# Mutating a minibinder against ATG10

The starting design is a 63-residue minibinder that rests its first and third helices against the ubiquitin-like-conjugating enzyme ATG10 from Spiruromorpha. Nothing here has been assayed: all structures and effects on binding are a model's predictions.

Target sequence: MGTISKAKFDQDIEELVRKTADFDISYQWHIKEHRNGQFCANNSVVERNGETIMRTFHITYSEIYNVPILWFIFSRQTGALLDIDEILEMIPVDTRKRLMADSLTSISQREHPFFNLFFYHIHPCKTAAVMKNVIYDNYIISWLSIFASLLHLLPLPNELFTKNDSSLIRVQNSE

Starting design: NDPLSAGDNLAAIIDIVLSIASQPDSREEKERRAREVVRRRASRNPFWFNLLSALVSFLFHDQ

On binder helix 1, L10, A11 and I14 meet target S145, S149, L150, H152 and F161, while D15 and L18 face target R98. Helix 3 runs from F47, beside target I141, to D62, beside target K132. Each variant is built on and compared with the reference, the best design so far.

## D15W

True or false: compared with the reference, D15W changes binding very little.

Result: False; predicted binding deteriorates. On helix 1, D15 forms a salt bridge with target R98 and hydrogen-bonds to T95 and H152. Tryptophan packs against target T95, R98, L99 and L150 and bonds to the S149 backbone, apparently a poor exchange. Binder N50 also loses its hydrogen bond to target I135.

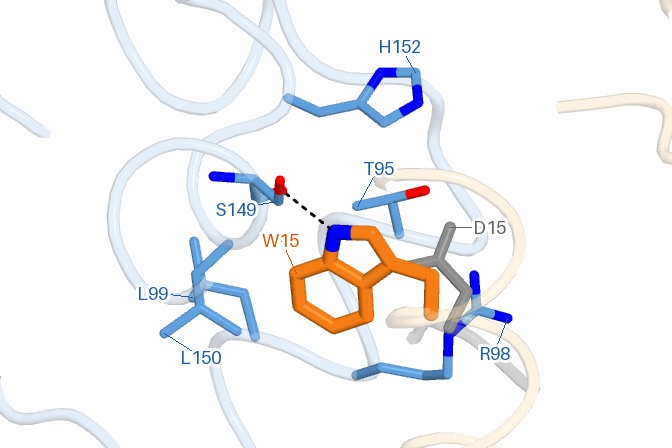
D15W, with the old side chain gray, the new one orange, and target residues including T95, R98 and H152 blue. The close-ups each come from a single predicted structure, whose polar contacts are dashed; some don't hold up in repeat predictions, and the text doesn't count them.

## L55Q

Is binding diminished in the L55Q variant?

Result: Yes, greatly diminished in the prediction. L55 on helix 3 only grazes target L104, yet the variant cannot be placed reliably. The contacts do not explain this; perhaps polar glutamine disturbs the binder's own packing.

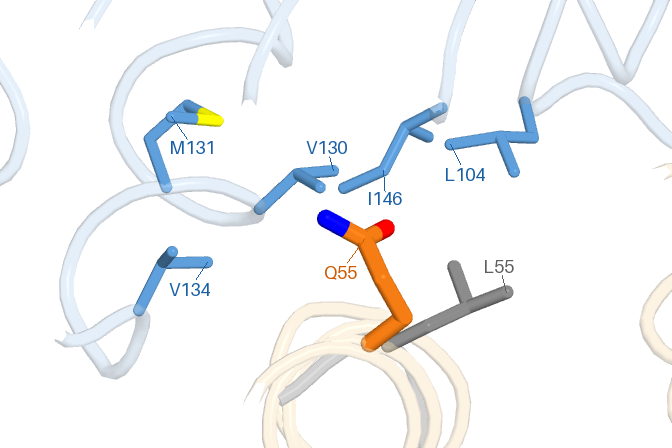
L55Q laid onto the reference pose, near target L104, V130 and V134.

## L51R

Say we engineer L51R into the binder. Gain, loss, or no real change in binding?

Result: A predicted loss. L51 on helix 3 nestles among target V134, S142, S145 and I146. Arginine adds hydrogen bonds to target S142 and the I135 backbone, but binder L10 and W48 lose target F161, and F47 loses target S142. The long, charged side chain probably unsettles its neighbours.

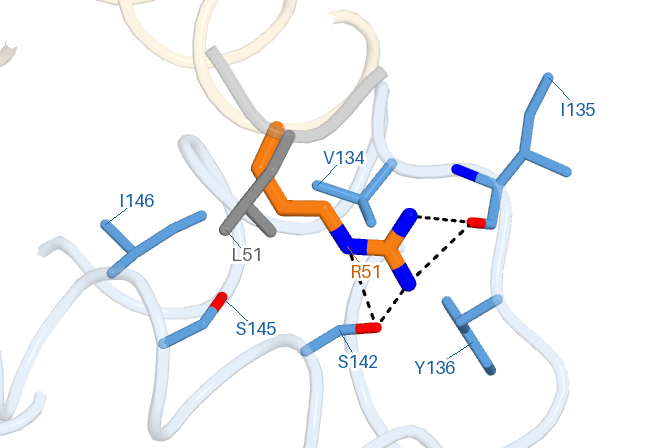
L51R among target V134, I135, S142 and I146.

## A11S+I14F

Is A11S+I14F neutral as far as binding goes?

Result: No, it is predicted to be highly detrimental. On helix 1, A11 lies against target S149 and H152, and I14 against target L150. No dependable binding arrangement remains. Both replacements are larger, so crowding is plausible, but neither can be singled out.

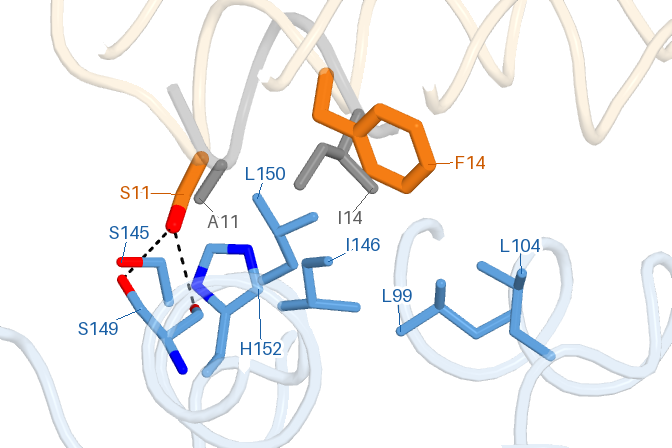
A11S+I14F beside target S149, L150 and H152.

## N50Y+L55Q

True or false: N50Y+L55Q leaves binding close to that of the reference.

Result: False; modelled binding deteriorates sharply, and the binder's placement becomes uncertain. Tyrosine removes the helix 3 amide that bonds to the backbone of target I135. However, L55Q alone is already very damaging, so this says little about N50Y.

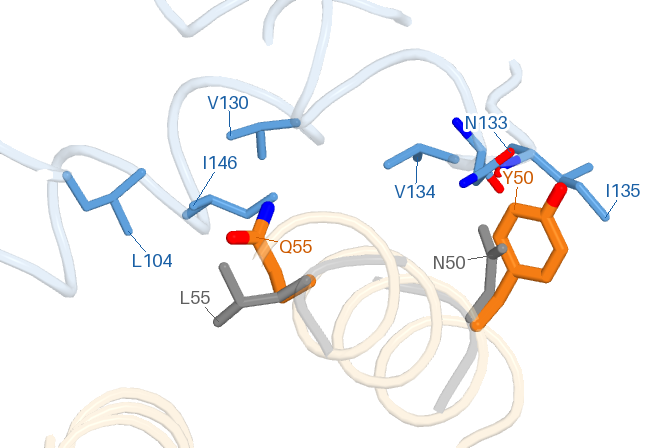
N50Y+L55Q laid onto the reference pose, near target L104, V134 and I135.

## F47Y+D62G

Is binding diminished in the F47Y+D62G variant?

Result: Yes, computed binding is diminished. F47 contacts target I141, S142, S145 and F161; tyrosine keeps only F161 and adds L168. Glycine removes the salt bridge to target K132, and binder W48 loses target F161. This variant alone cannot separate the two mutations.

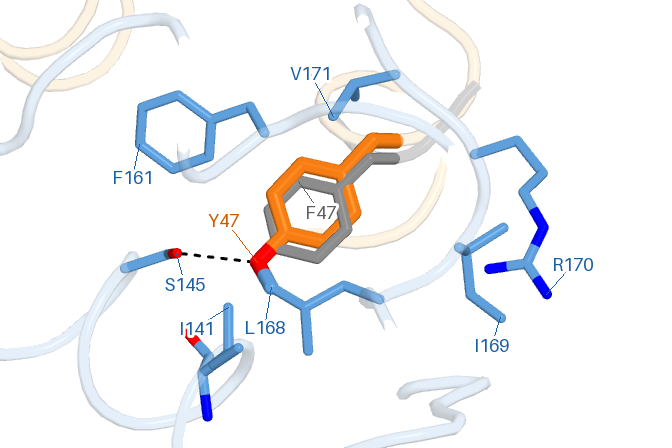
F47Y with target I141, S145, F161 and L168.

## I14L+L18R

Say we introduce I14L+L18R. Gain, loss, or no real change?

Result: A large predicted loss. In the reference, I14 leans on target L150 and L18 on target R98; the variant has no trustworthy fit. Arginine may be repelled by R98, or leucine's different branching may suit L150 poorly.

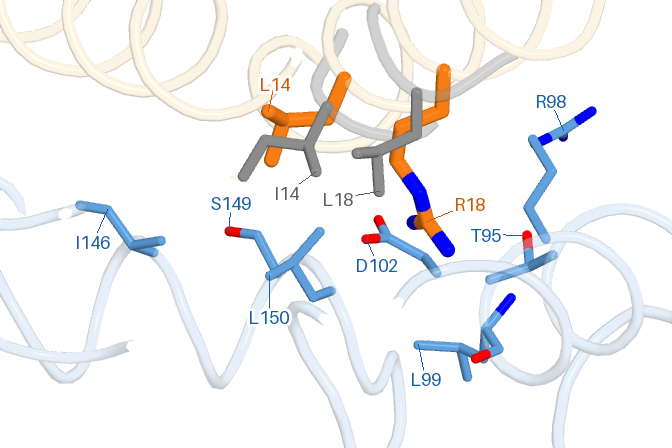
I14L+L18R near target R98, D102 and L150.

## D15F+L18M

Is D15F+L18M a neutral change for binding?

Result: No, it is computed to be detrimental. Phenylalanine touches target T95, R98 and L150 but cannot make aspartate's salt bridge or hydrogen bonds, a likely cost. Position 18 shifts from target R98 to D102 and L104. Elsewhere, binder A6 gains target F161 and F58 loses target K126.

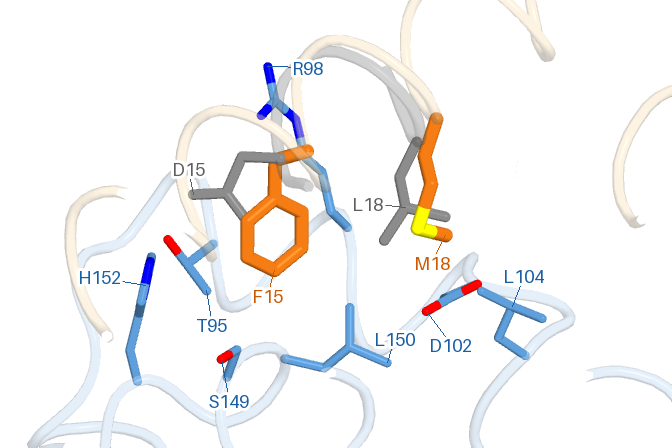
D15F+L18M with target T95, R98, D102 and L104.

## F47Y+D62E

True or false: compared with the reference, F47Y+D62E changes binding very little.

Result: True, by prediction, and the reference stays. Tyrosine now hydrogen-bonds to target S142, S145 and the I141 backbone, while glutamate preserves the salt bridge to target K132. Only position 62 differs from F47Y+D62G, suggesting that an acid helps there, although glycine might also loosen the helix.

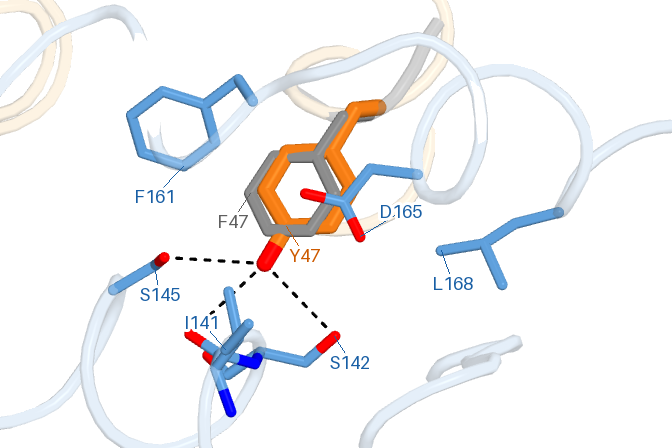
F47Y beside target I141, S142 and S145.

## F47H

Is binding diminished in the F47H variant?

Result: No, predicted binding is essentially undiminished, though the mutation is not kept. Histidine retains target F161 while giving up I141, S142 and S145. A ring against F161 may be most of what this position needs.

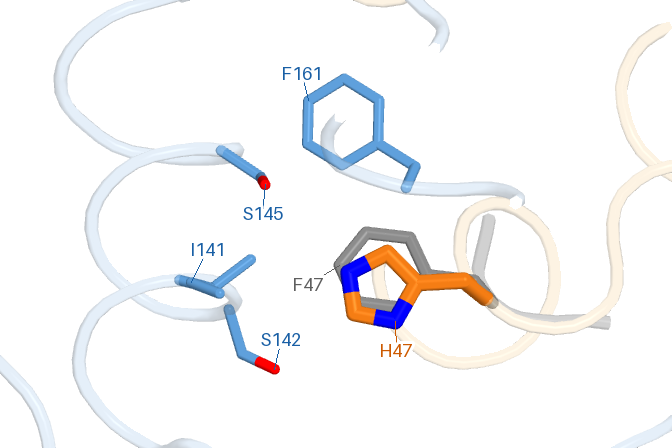
F47H with target I141, S142, S145 and F161.

## D15S+F47L

Say we build in D15S+F47L. Gain, loss, or no real change?

Result: A large computed loss, with no convincing placement on the target. Serine lacks the charge that pairs with target R98, and leucine lacks the ring that meets target F161. Disturbing both helices together may be too much.

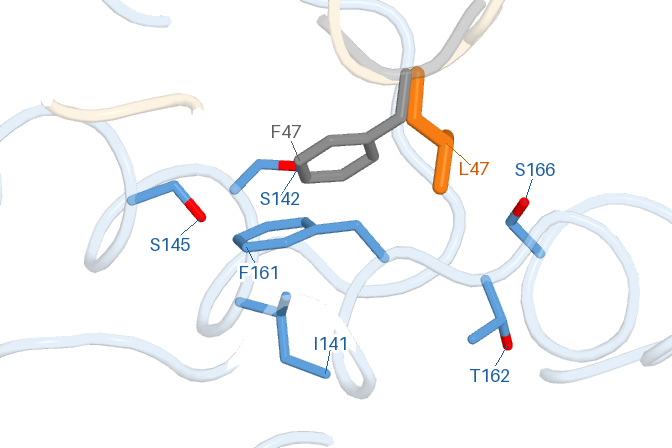
F47L near target I141, S145 and F161.

## D15F

Is D15F alone neutral as far as binding goes?

Result: No, it is modelled as detrimental. The ring rests on target T95, L150 and H152, but aspartate's polar bonds vanish, as does the bond from binder N50 to target I135. As with tryptophan, bulk seems unable to replace charge pairing.

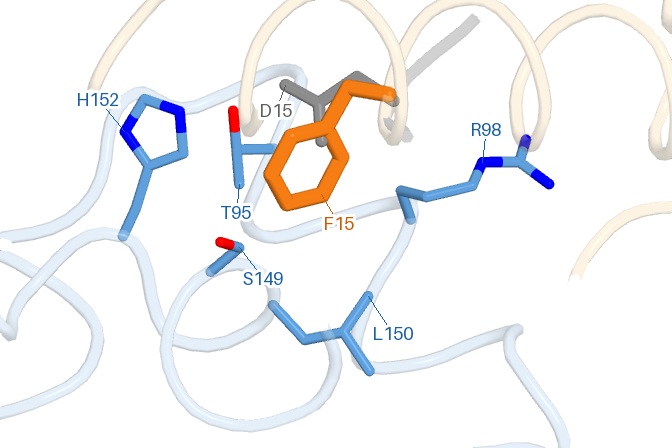
D15F among target T95, R98, L150 and H152.

## D15R+N50M

True or false: D15R+N50M makes little difference to binding.

Result: False; predicted binding deteriorates severely, and no clear docking emerges. Arginine puts a positive charge where aspartate pairs with target R98, and methionine cannot reproduce asparagine's bond to target I135. Either could contribute.

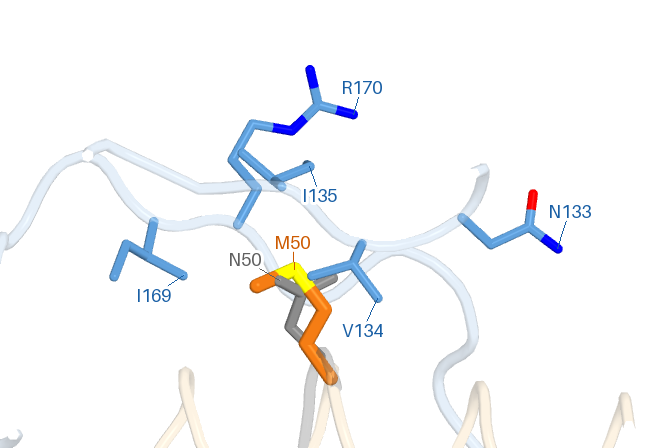
N50M beside target N133, V134 and I135.

## G7Q

Is binding diminished in the G7Q variant?

Result: No; predicted binding is enhanced, and this variant becomes the reference. G7, in the loop before helix 1, has no lasting target contact. Glutamine hydrogen-bonds to the backbone of target L154 and L156 and lies against P155, L156 and F161. Its reach and amide tip probably help by extending the interface.

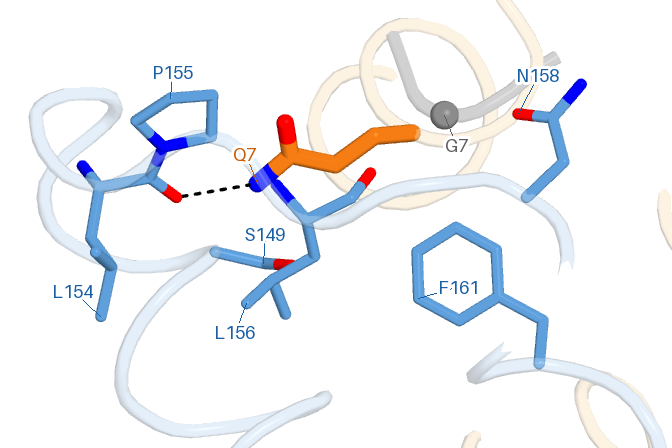
G7Q with target L154, P155, L156 and F161.

## D8E+L18M

Say we add D8E+L18M. Gain, loss, or no real change?

Result: A predicted gain, and both mutations join G7Q in the reference. Loop residue D8 has no stable target partner, and glutamate merely brushes target N158. Position 18 moves from target R98 to L150, which binder I14 also regains. Flexible methionine may consolidate this hydrophobic patch, but neither mutation is tested alone.

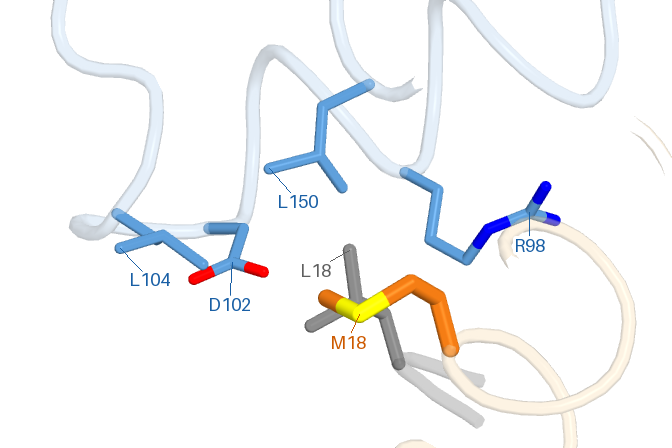
L18M near target R98, L104 and L150.

## M18R+F58M

Is M18R+F58M a neutral change for binding?

Result: No, it is expected to be strongly detrimental, and the binder's position is unresolved. Arginine brings charge to a site touching target L150, while methionine replaces the helix 3 ring covering target L104, A129 and V130. Both R18 variants fare very poorly, though each carries another mutation.

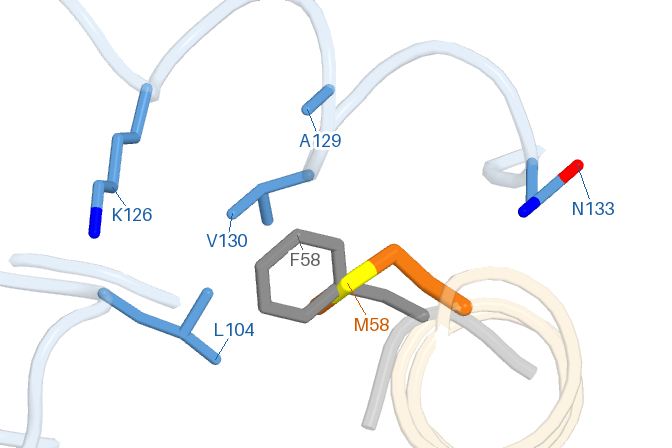
F58M beside target L104, A129 and V130.

## D15G+L51V

True or false: compared with the reference, D15G+L51V changes binding very little.

Result: False; computed binding deteriorates. Glycine forfeits the salt bridge to target R98 and the hydrogen bond to H152. The shorter valine keeps target S142 and I146 but loses V134 and S145, and binder A11 loses target S149. New contacts from binder D2 and P3 to target N158, and binder L4 to target Y27, apparently do not compensate.

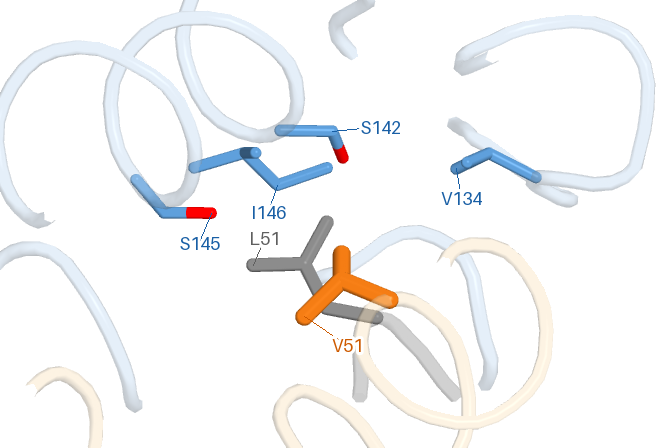
L51V among target V134, S142, S145 and I146.

## What ATG10 wants from a binder

The best design is G7Q+D8E+L18M, predicted to bind far better than the start, with a confidently modelled interface.

Final design: NDPLSAQENLAAIIDIVMSIASQPDSREEKERRAREVVRRRASRNPFWFNLLSALVSFLFHDQ

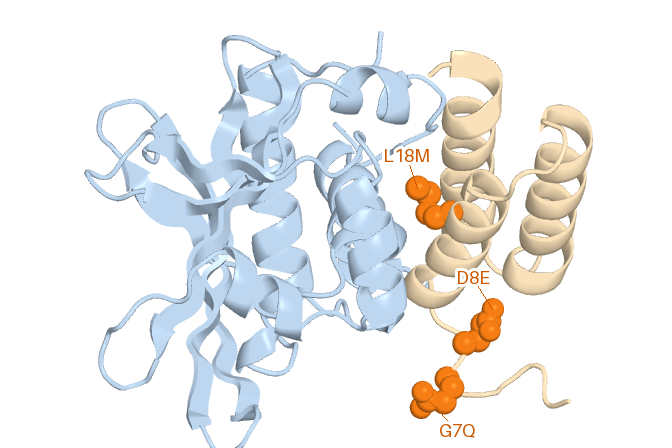
The final complex, with the target pale blue, the binder pale orange and the G7Q+D8E+L18M side chains as orange spheres.

The predictions favor a hydrophobic centre: binder L10 and W48 against target F161, I14 and M18 against target L150, L51 between target V134 and I146, and F58 over target L104 and V130. Binder position 47 accepts histidine, or tyrosine alongside D62E, so several rings appear to serve.

Around that centre, they favor specific polar partners: aspartate at binder position 15 for target R98 and H152, and an acid at 62 for target K132. Binder N50 bonds to the target's I135 backbone, though its contribution is never isolated. Glutamine at binder position 7 is the only mutation favored on its own, although its contacts are not among those established for the final complex.

The predictions argue against large aromatics at binder position 15, arginine at 51 and glutamine at 55, even though L55 scarcely meets the target. Evidence against arginine at 18, or changes at 11, 14 and 58, is less certain because it comes only from paired mutations.